Designing a minibinder for a HicA family toxin

The target's only cysteine sat in a loop at the binding site, next to a histidine and close to strands bearing lysine, arginine and isoleucine. A short, largely polar helix completed the surface. This target was a HicA family addiction module toxin from unclassified Theionarchaea, possibly just one domain of it, and the binder was a helical protein of 78 residues. All structures and binding effects described here were computed, not measured.

Target sequence: MGAVKSVSGNDIIKKLTKIGFRFVKQRGCHVKLKRTTSEGTIIVIVPLHKDLPDGTLHSISRQAGLPFKEFEKLFNKN

Starting binder: MSYLERALRLRRIARRNKDGYAAQDGFVNILKFLDDADDFETAKRISLRLLRDLIRDNPDNLDLVAQIRRSIADIEAE

Predicted complex (target, then binder):
């Protein structure tokens, strides 16, 4: 079984919120999230689409400041 | 740096790497550029052009192309 079968923008928003990202605003097809750390502010834009491609997931992970393996763990229930 | 100069830099970075990660970064960064803009109508026109260029330059990345086209449609409806 693959690690993640299907990931939507809403799934990503839920998971990033659990690790400290907060909703800033929504502009049409995408949502801006923000996480404030001692080192600065991290901004992530999440497209509000279903079945985001793996490459888009990698890009979101990079903007969130997470190694992809850590980002991927957010969606694995095992 | 002007909106146009920033957009051209993003396109150059995406073209330098032909793998899906560079193009995926371009996609998310264009959405981020649009979200940060003071002048939405100007940023909308620039963003739509960049997104169409990204499709043209990465035709084999079918999943990315599909996501970009969906975002274009949503942005045009705004």

At the start, the binder's second helix ran across the site, with Y21 and D25 facing the target's helix and L31, K32 and D35 facing its strands. The fourth helix lay along the target's loops, near C29, H49 and P53.

In the first round, S71T did not appreciably alter the predicted association relative to the starting design. The serine, in the binder's fourth helix, had grazed target C29 and H49, and threonine made a hydrogen bond to H49. That bond brought no evident gain, and serine stayed.

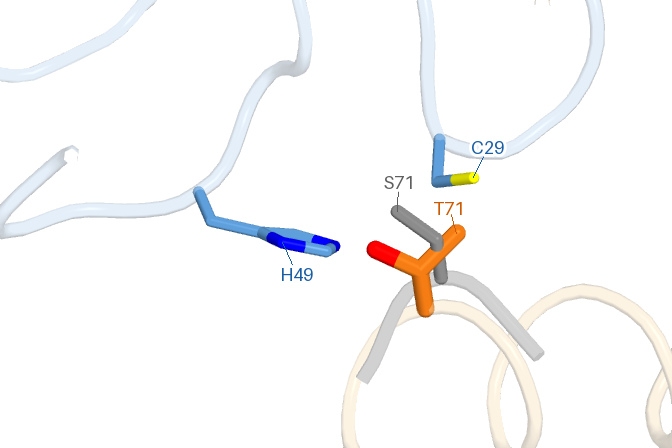
S71T near target C29 and H49, with the old side chain in gray, the new one in orange and target residues in blue. These views use one predicted model apiece and draw its polar contacts as dashes; a bond that most other predictions lack is treated as absent in the text.

The K18G variant was predicted to bind far better. Neither residue at this binder loop position touched the target steadily, but the pose shifted. Binder Y21 gained contact with target R62, binder K32 bonded to the backbone of I43, and binder Q67 bonded to T56, while some contacts of binder D35, D36 and F40 disappeared. Glycine may have let the neighboring helix settle differently, or removing lysine may have eased repulsion from a basic target. This became the current lead.

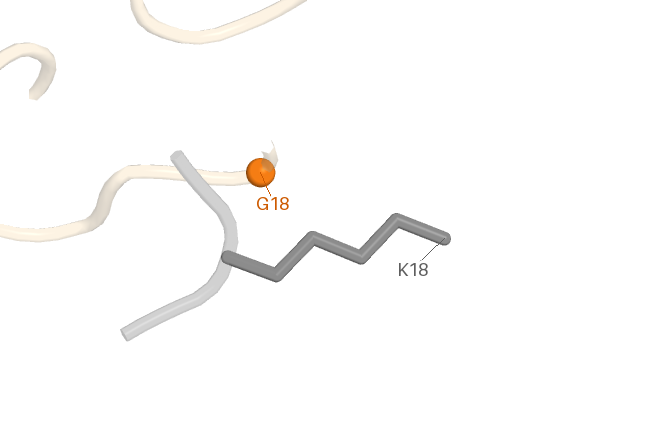
K18G, with no target residue close enough to be drawn.

With M1Q+L34I, the complex was expected to form far less readily, and no reliable pose emerged. Binder M1 had made no steady contact, whereas L34 in the second helix had rested against target R27. A beta-branched isoleucine might suit that helix less well, but the two substitutions could not be separated. Neither was kept.

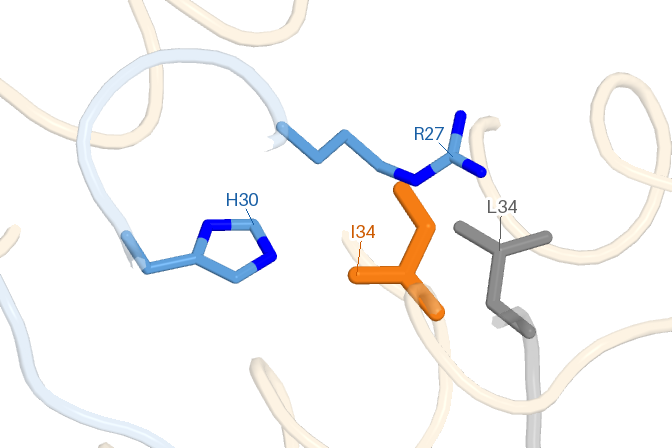
L34I beside target R27 and H30.

Relative to the current lead, K32R+D35I greatly weakened the predicted association. Binder R32 still lay against target I43 and I45 but lacked the lysine's bond to the I43 backbone. Binder I35 touched a broad stretch of strand around K25, yet could not replace the aspartate's salt bridge to R27. The pose moved, loosening contacts with the target's helix, and the pair was dropped.

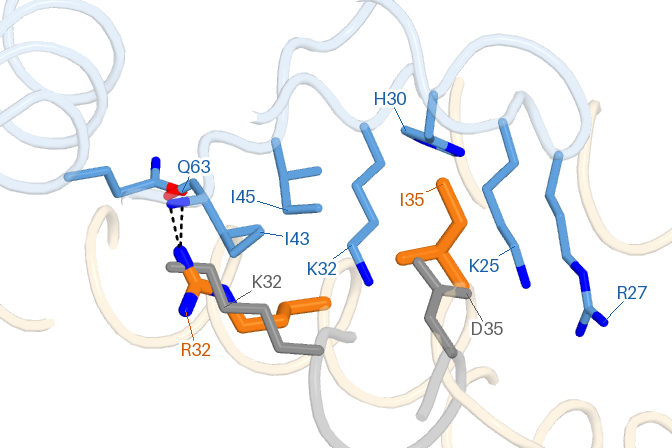
K32R+D35I among target K25, R27, H30, K32, I43, I45 and Q63.

Q67E came next, and the variant was modelled to bind worse. The glutamine in the binder's fourth helix had hydrogen bonded to target T56, while glutamate lay against H49 and P53 without that bond. Binder K32 gained a bond to Q63, but Q24 lost contact with S59. The lead was unchanged.

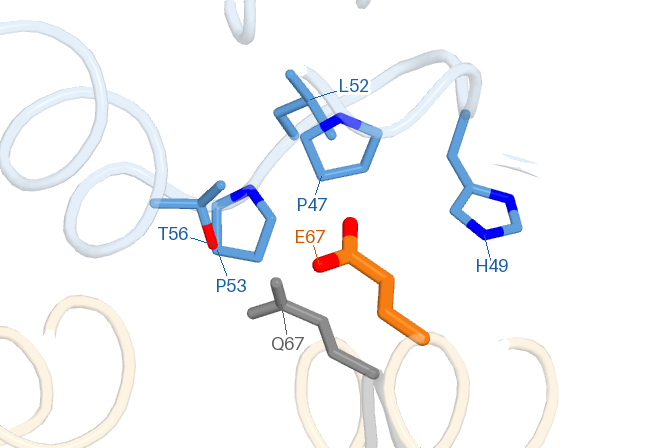
Q67E near target P47, H49, L52, P53 and T56.

Once the binder carried D25Q+D35W, the complex was predicted to form far less readily, with no dependable pose. Binder D25 had engaged target S59 and R62, and D35 had paired with R27. Losing both salt bridges was a plausible cause, though their shares were unknown. Both aspartates stayed.

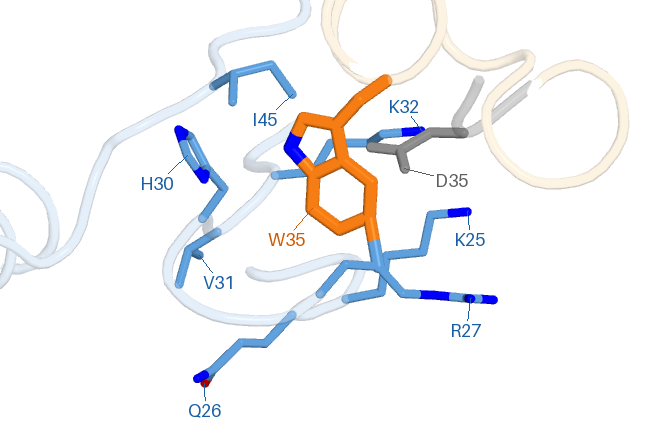
D35W against the target's K25, Q26, R27, H30, V31, K32 and I45.

F40A sharply weakened the computed association and left the binder without a convincing placement. This phenylalanine in the third helix had only brushed target R27, too little to explain the loss. Its ring may have supported the binder's own fold, and it was retained.

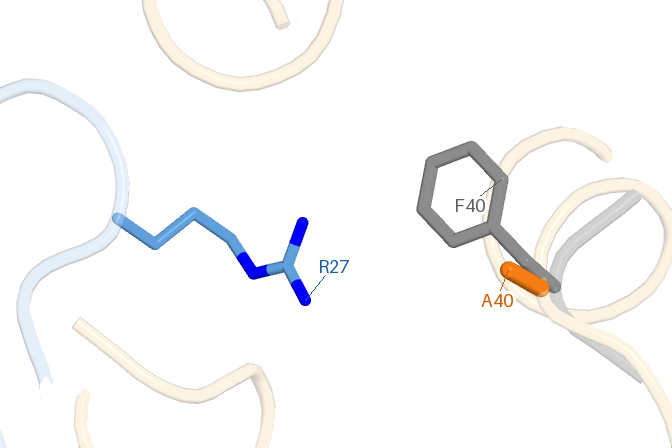
F40A near target R27, with the variant laid onto the earlier design's pose.

The D25S+S71P variant was expected to bind far worse, again without a reliable pose. Serine removed the charge facing target R62, while proline replaced a residue that barely reached H30 and risked breaking the binder's fourth helix. Either could have been responsible, and both were discarded.

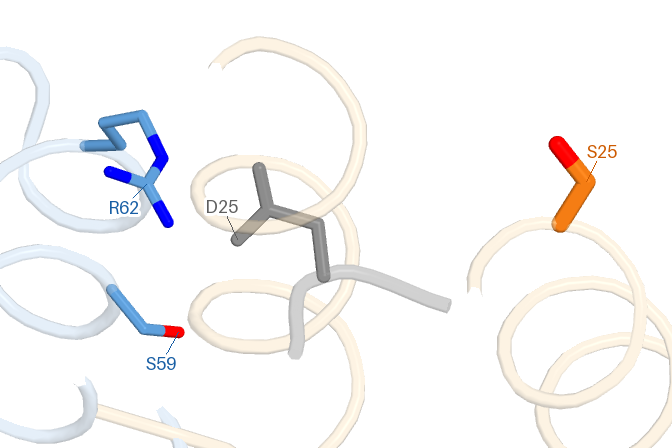
D25S near target S59 and R62, with the variant laid onto the earlier design's pose.

With D35Q alone, the modelled complex formed far less readily and had no well-defined arrangement. Glutamine could still hydrogen bond, but it was longer and uncharged. This suggested that the carboxylate of binder D35, lying by target K25 and R27, mattered more than polarity as such. Aspartate remained.

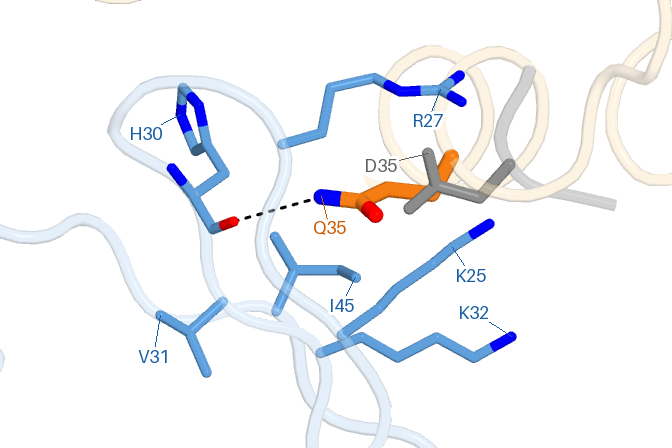
D35Q among the target's K25, R27, H30, V31, K32 and I45.

Against the current lead, D38E+Q67E strengthened the predicted association. Binder loop position 38 made no steady contact before or after. E67 gave up the bond to target T56 and lay against P47, and binder S71 gained a bond to H30. Since Q67E alone had been unfavorable on the same lead, D38E made the difference, although the contacts did not show how, and it was never tried by itself. Both substitutions were carried forward.

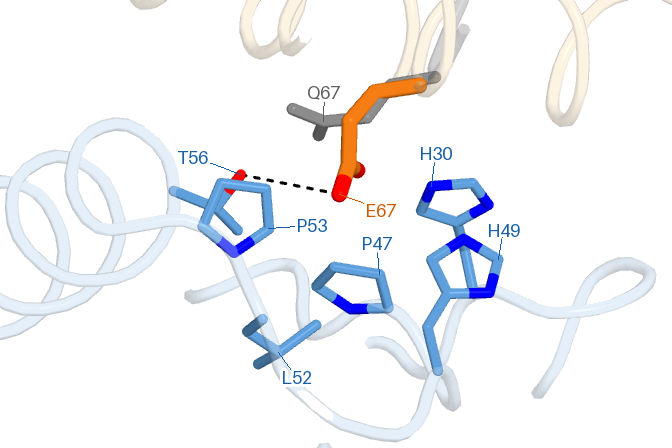
Q67E near target H30, P47, H49, L52, P53 and T56.

For L31M+E67I, the prediction was far worse binding. Methionine touched target H30 as the leucine had, while isoleucine at binder position 67 moved from P47 to H49 and P53. Losing an acid near the histidines might have hurt, as might a more flexible side chain at 31. The pair was set aside.

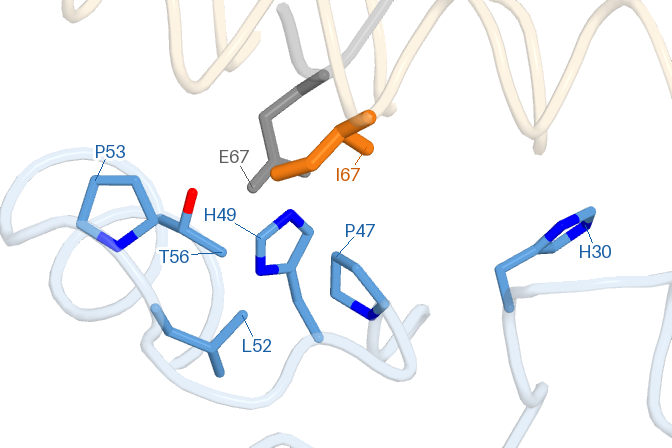
E67I near target H30, P47, H49, L52, P53 and T56.

After F27L, the complex was expected to form about as readily as before. The ring in the binder's second helix had only skimmed target H30, and leucine made no steady contact. Binder D35 gained salt bridges to target K25 and K32, while S71 lost its bond to H30. The ring seemed dispensable, but the lead stood.

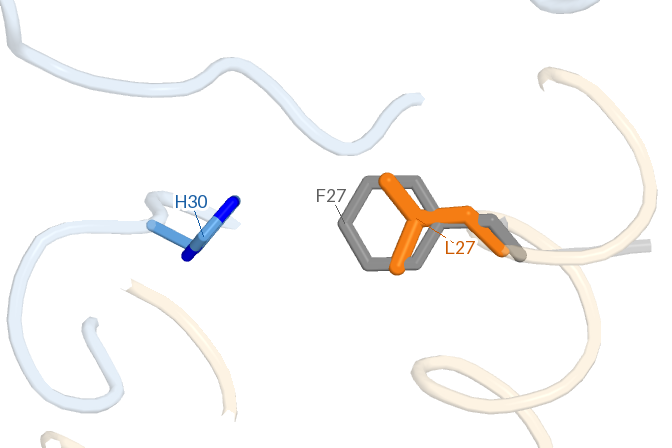
F27L near target H30.

D57N+D63E greatly weakened the modelled association. Position 57 in the binder's third helix stayed clear of the target, and E63 touched target P53 just as the aspartate had. Elsewhere, some contacts appeared while binder D74 let go of G28 and C29. The local contacts offered no clear explanation, and neither substitution was kept.

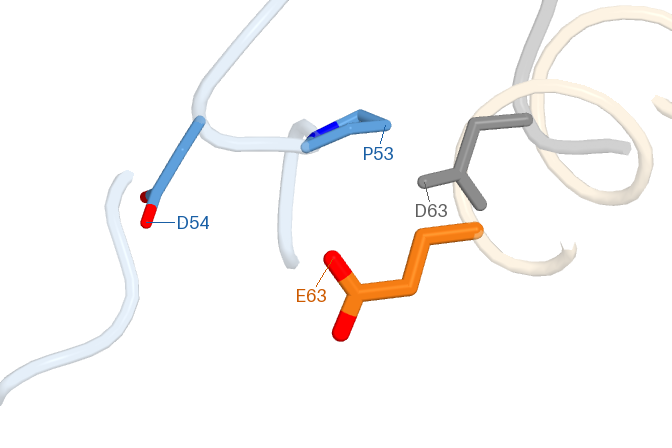
D63E near target P53 and D54.

D35W, now tried alone, was predicted to bind far worse and gave no trustworthy pose. A bulky, neutral ring replaced the binder's acid beside target K25 and R27. As with glutamine, the lost salt bridge was a likely cause, perhaps compounded by crowding. The lead kept D35.

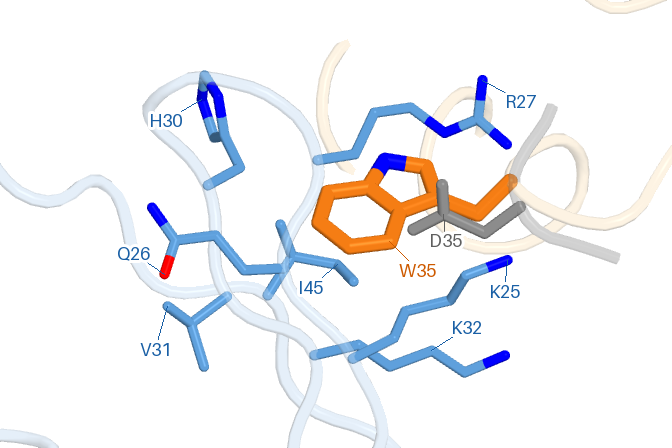
D35W beside the target's K25, Q26, R27, H30, V31, K32 and I45.

With R70E, the complex was computed to form more readily. Arginine in the binder's fourth helix had simply rested on target H49, whereas glutamate hydrogen bonded to it and touched C29. Binder L31 also gained contact with I45 and D35 a salt bridge to K25, though S71 lost its bond to H30. The charge reversal probably suited this basic surface, and the variant became the current lead.

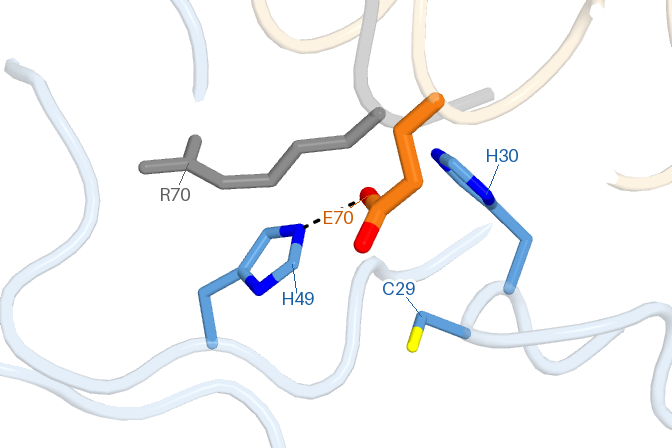
R70E near target C29, H30 and H49.

Compared with that lead, Y3A greatly weakened the predicted association. The tyrosine in the binder's first helix had just grazed target I43, and alanine made no steady contact. So small a change at the interface hardly explained the result, which may have reflected poorer packing within the binder. Tyrosine stayed.

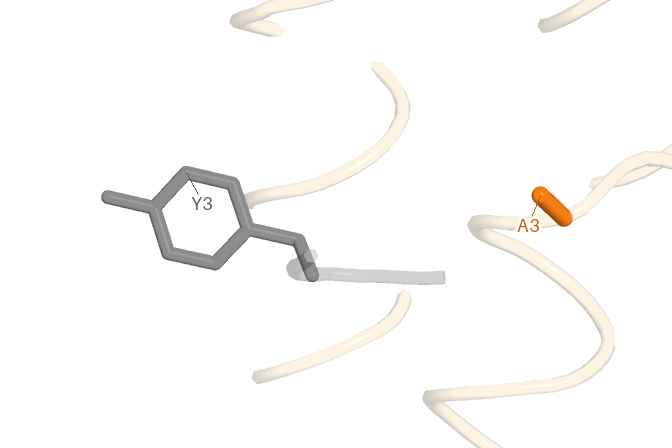
Y3A, with the old binder laid onto the new pose and no target residue close enough to be drawn.

The best design overall carried K18G+D38E+Q67E+R70E. It was predicted to bind far better than the starting design, with a confidently modelled interface.

Final binder: MSYLERALRLRRIARRNGDGYAAQDGFVNILKFLDDAEDFETAKRISLRLLRDLIRDNPDNLDLVAEIRESIADIEAE

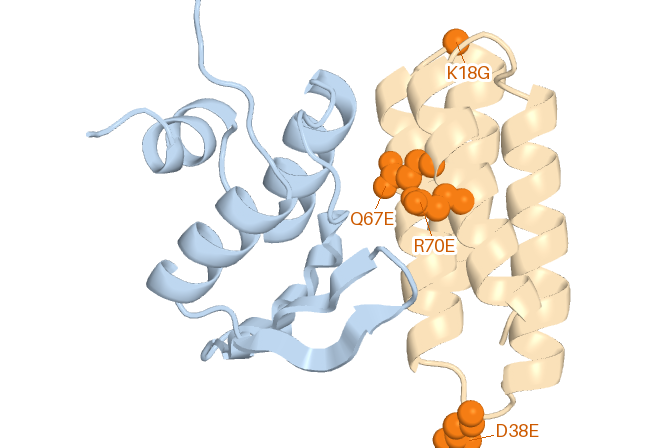
The whole final complex, with the target in pale blue, the binder in pale orange and side chains that differ from the start as orange spheres.

For this target, the predictions favored a binder helix with acids flanking a nonpolar center. Binder D35 paired with target K25 and R27, and every variant that replaced it fared far worse. Binder D25 engaged S59 and R62, though it was only ever changed alongside another residue. Between them, binder L31 covered target H30 and I45, and binder K32 lay across I43 and I45 while bonding to the I43 backbone and Q63. Binder Y21 against H58 and R62, and L34 against R27, extended that face.

Along the target's loops and histidines, the predictions favored more acids: binder E70 at H49, and E67 at H30 when accompanied by E38, with E78 reaching target R27 in the final model. Glycine was preferred to lysine at binder position 18, while positions 27 and 71 tolerated conservative changes. The predictions argued against neutralizing D35, keeping arginine at 70, or trimming Y3 and F40 to alanine, however little those two rings touched the target.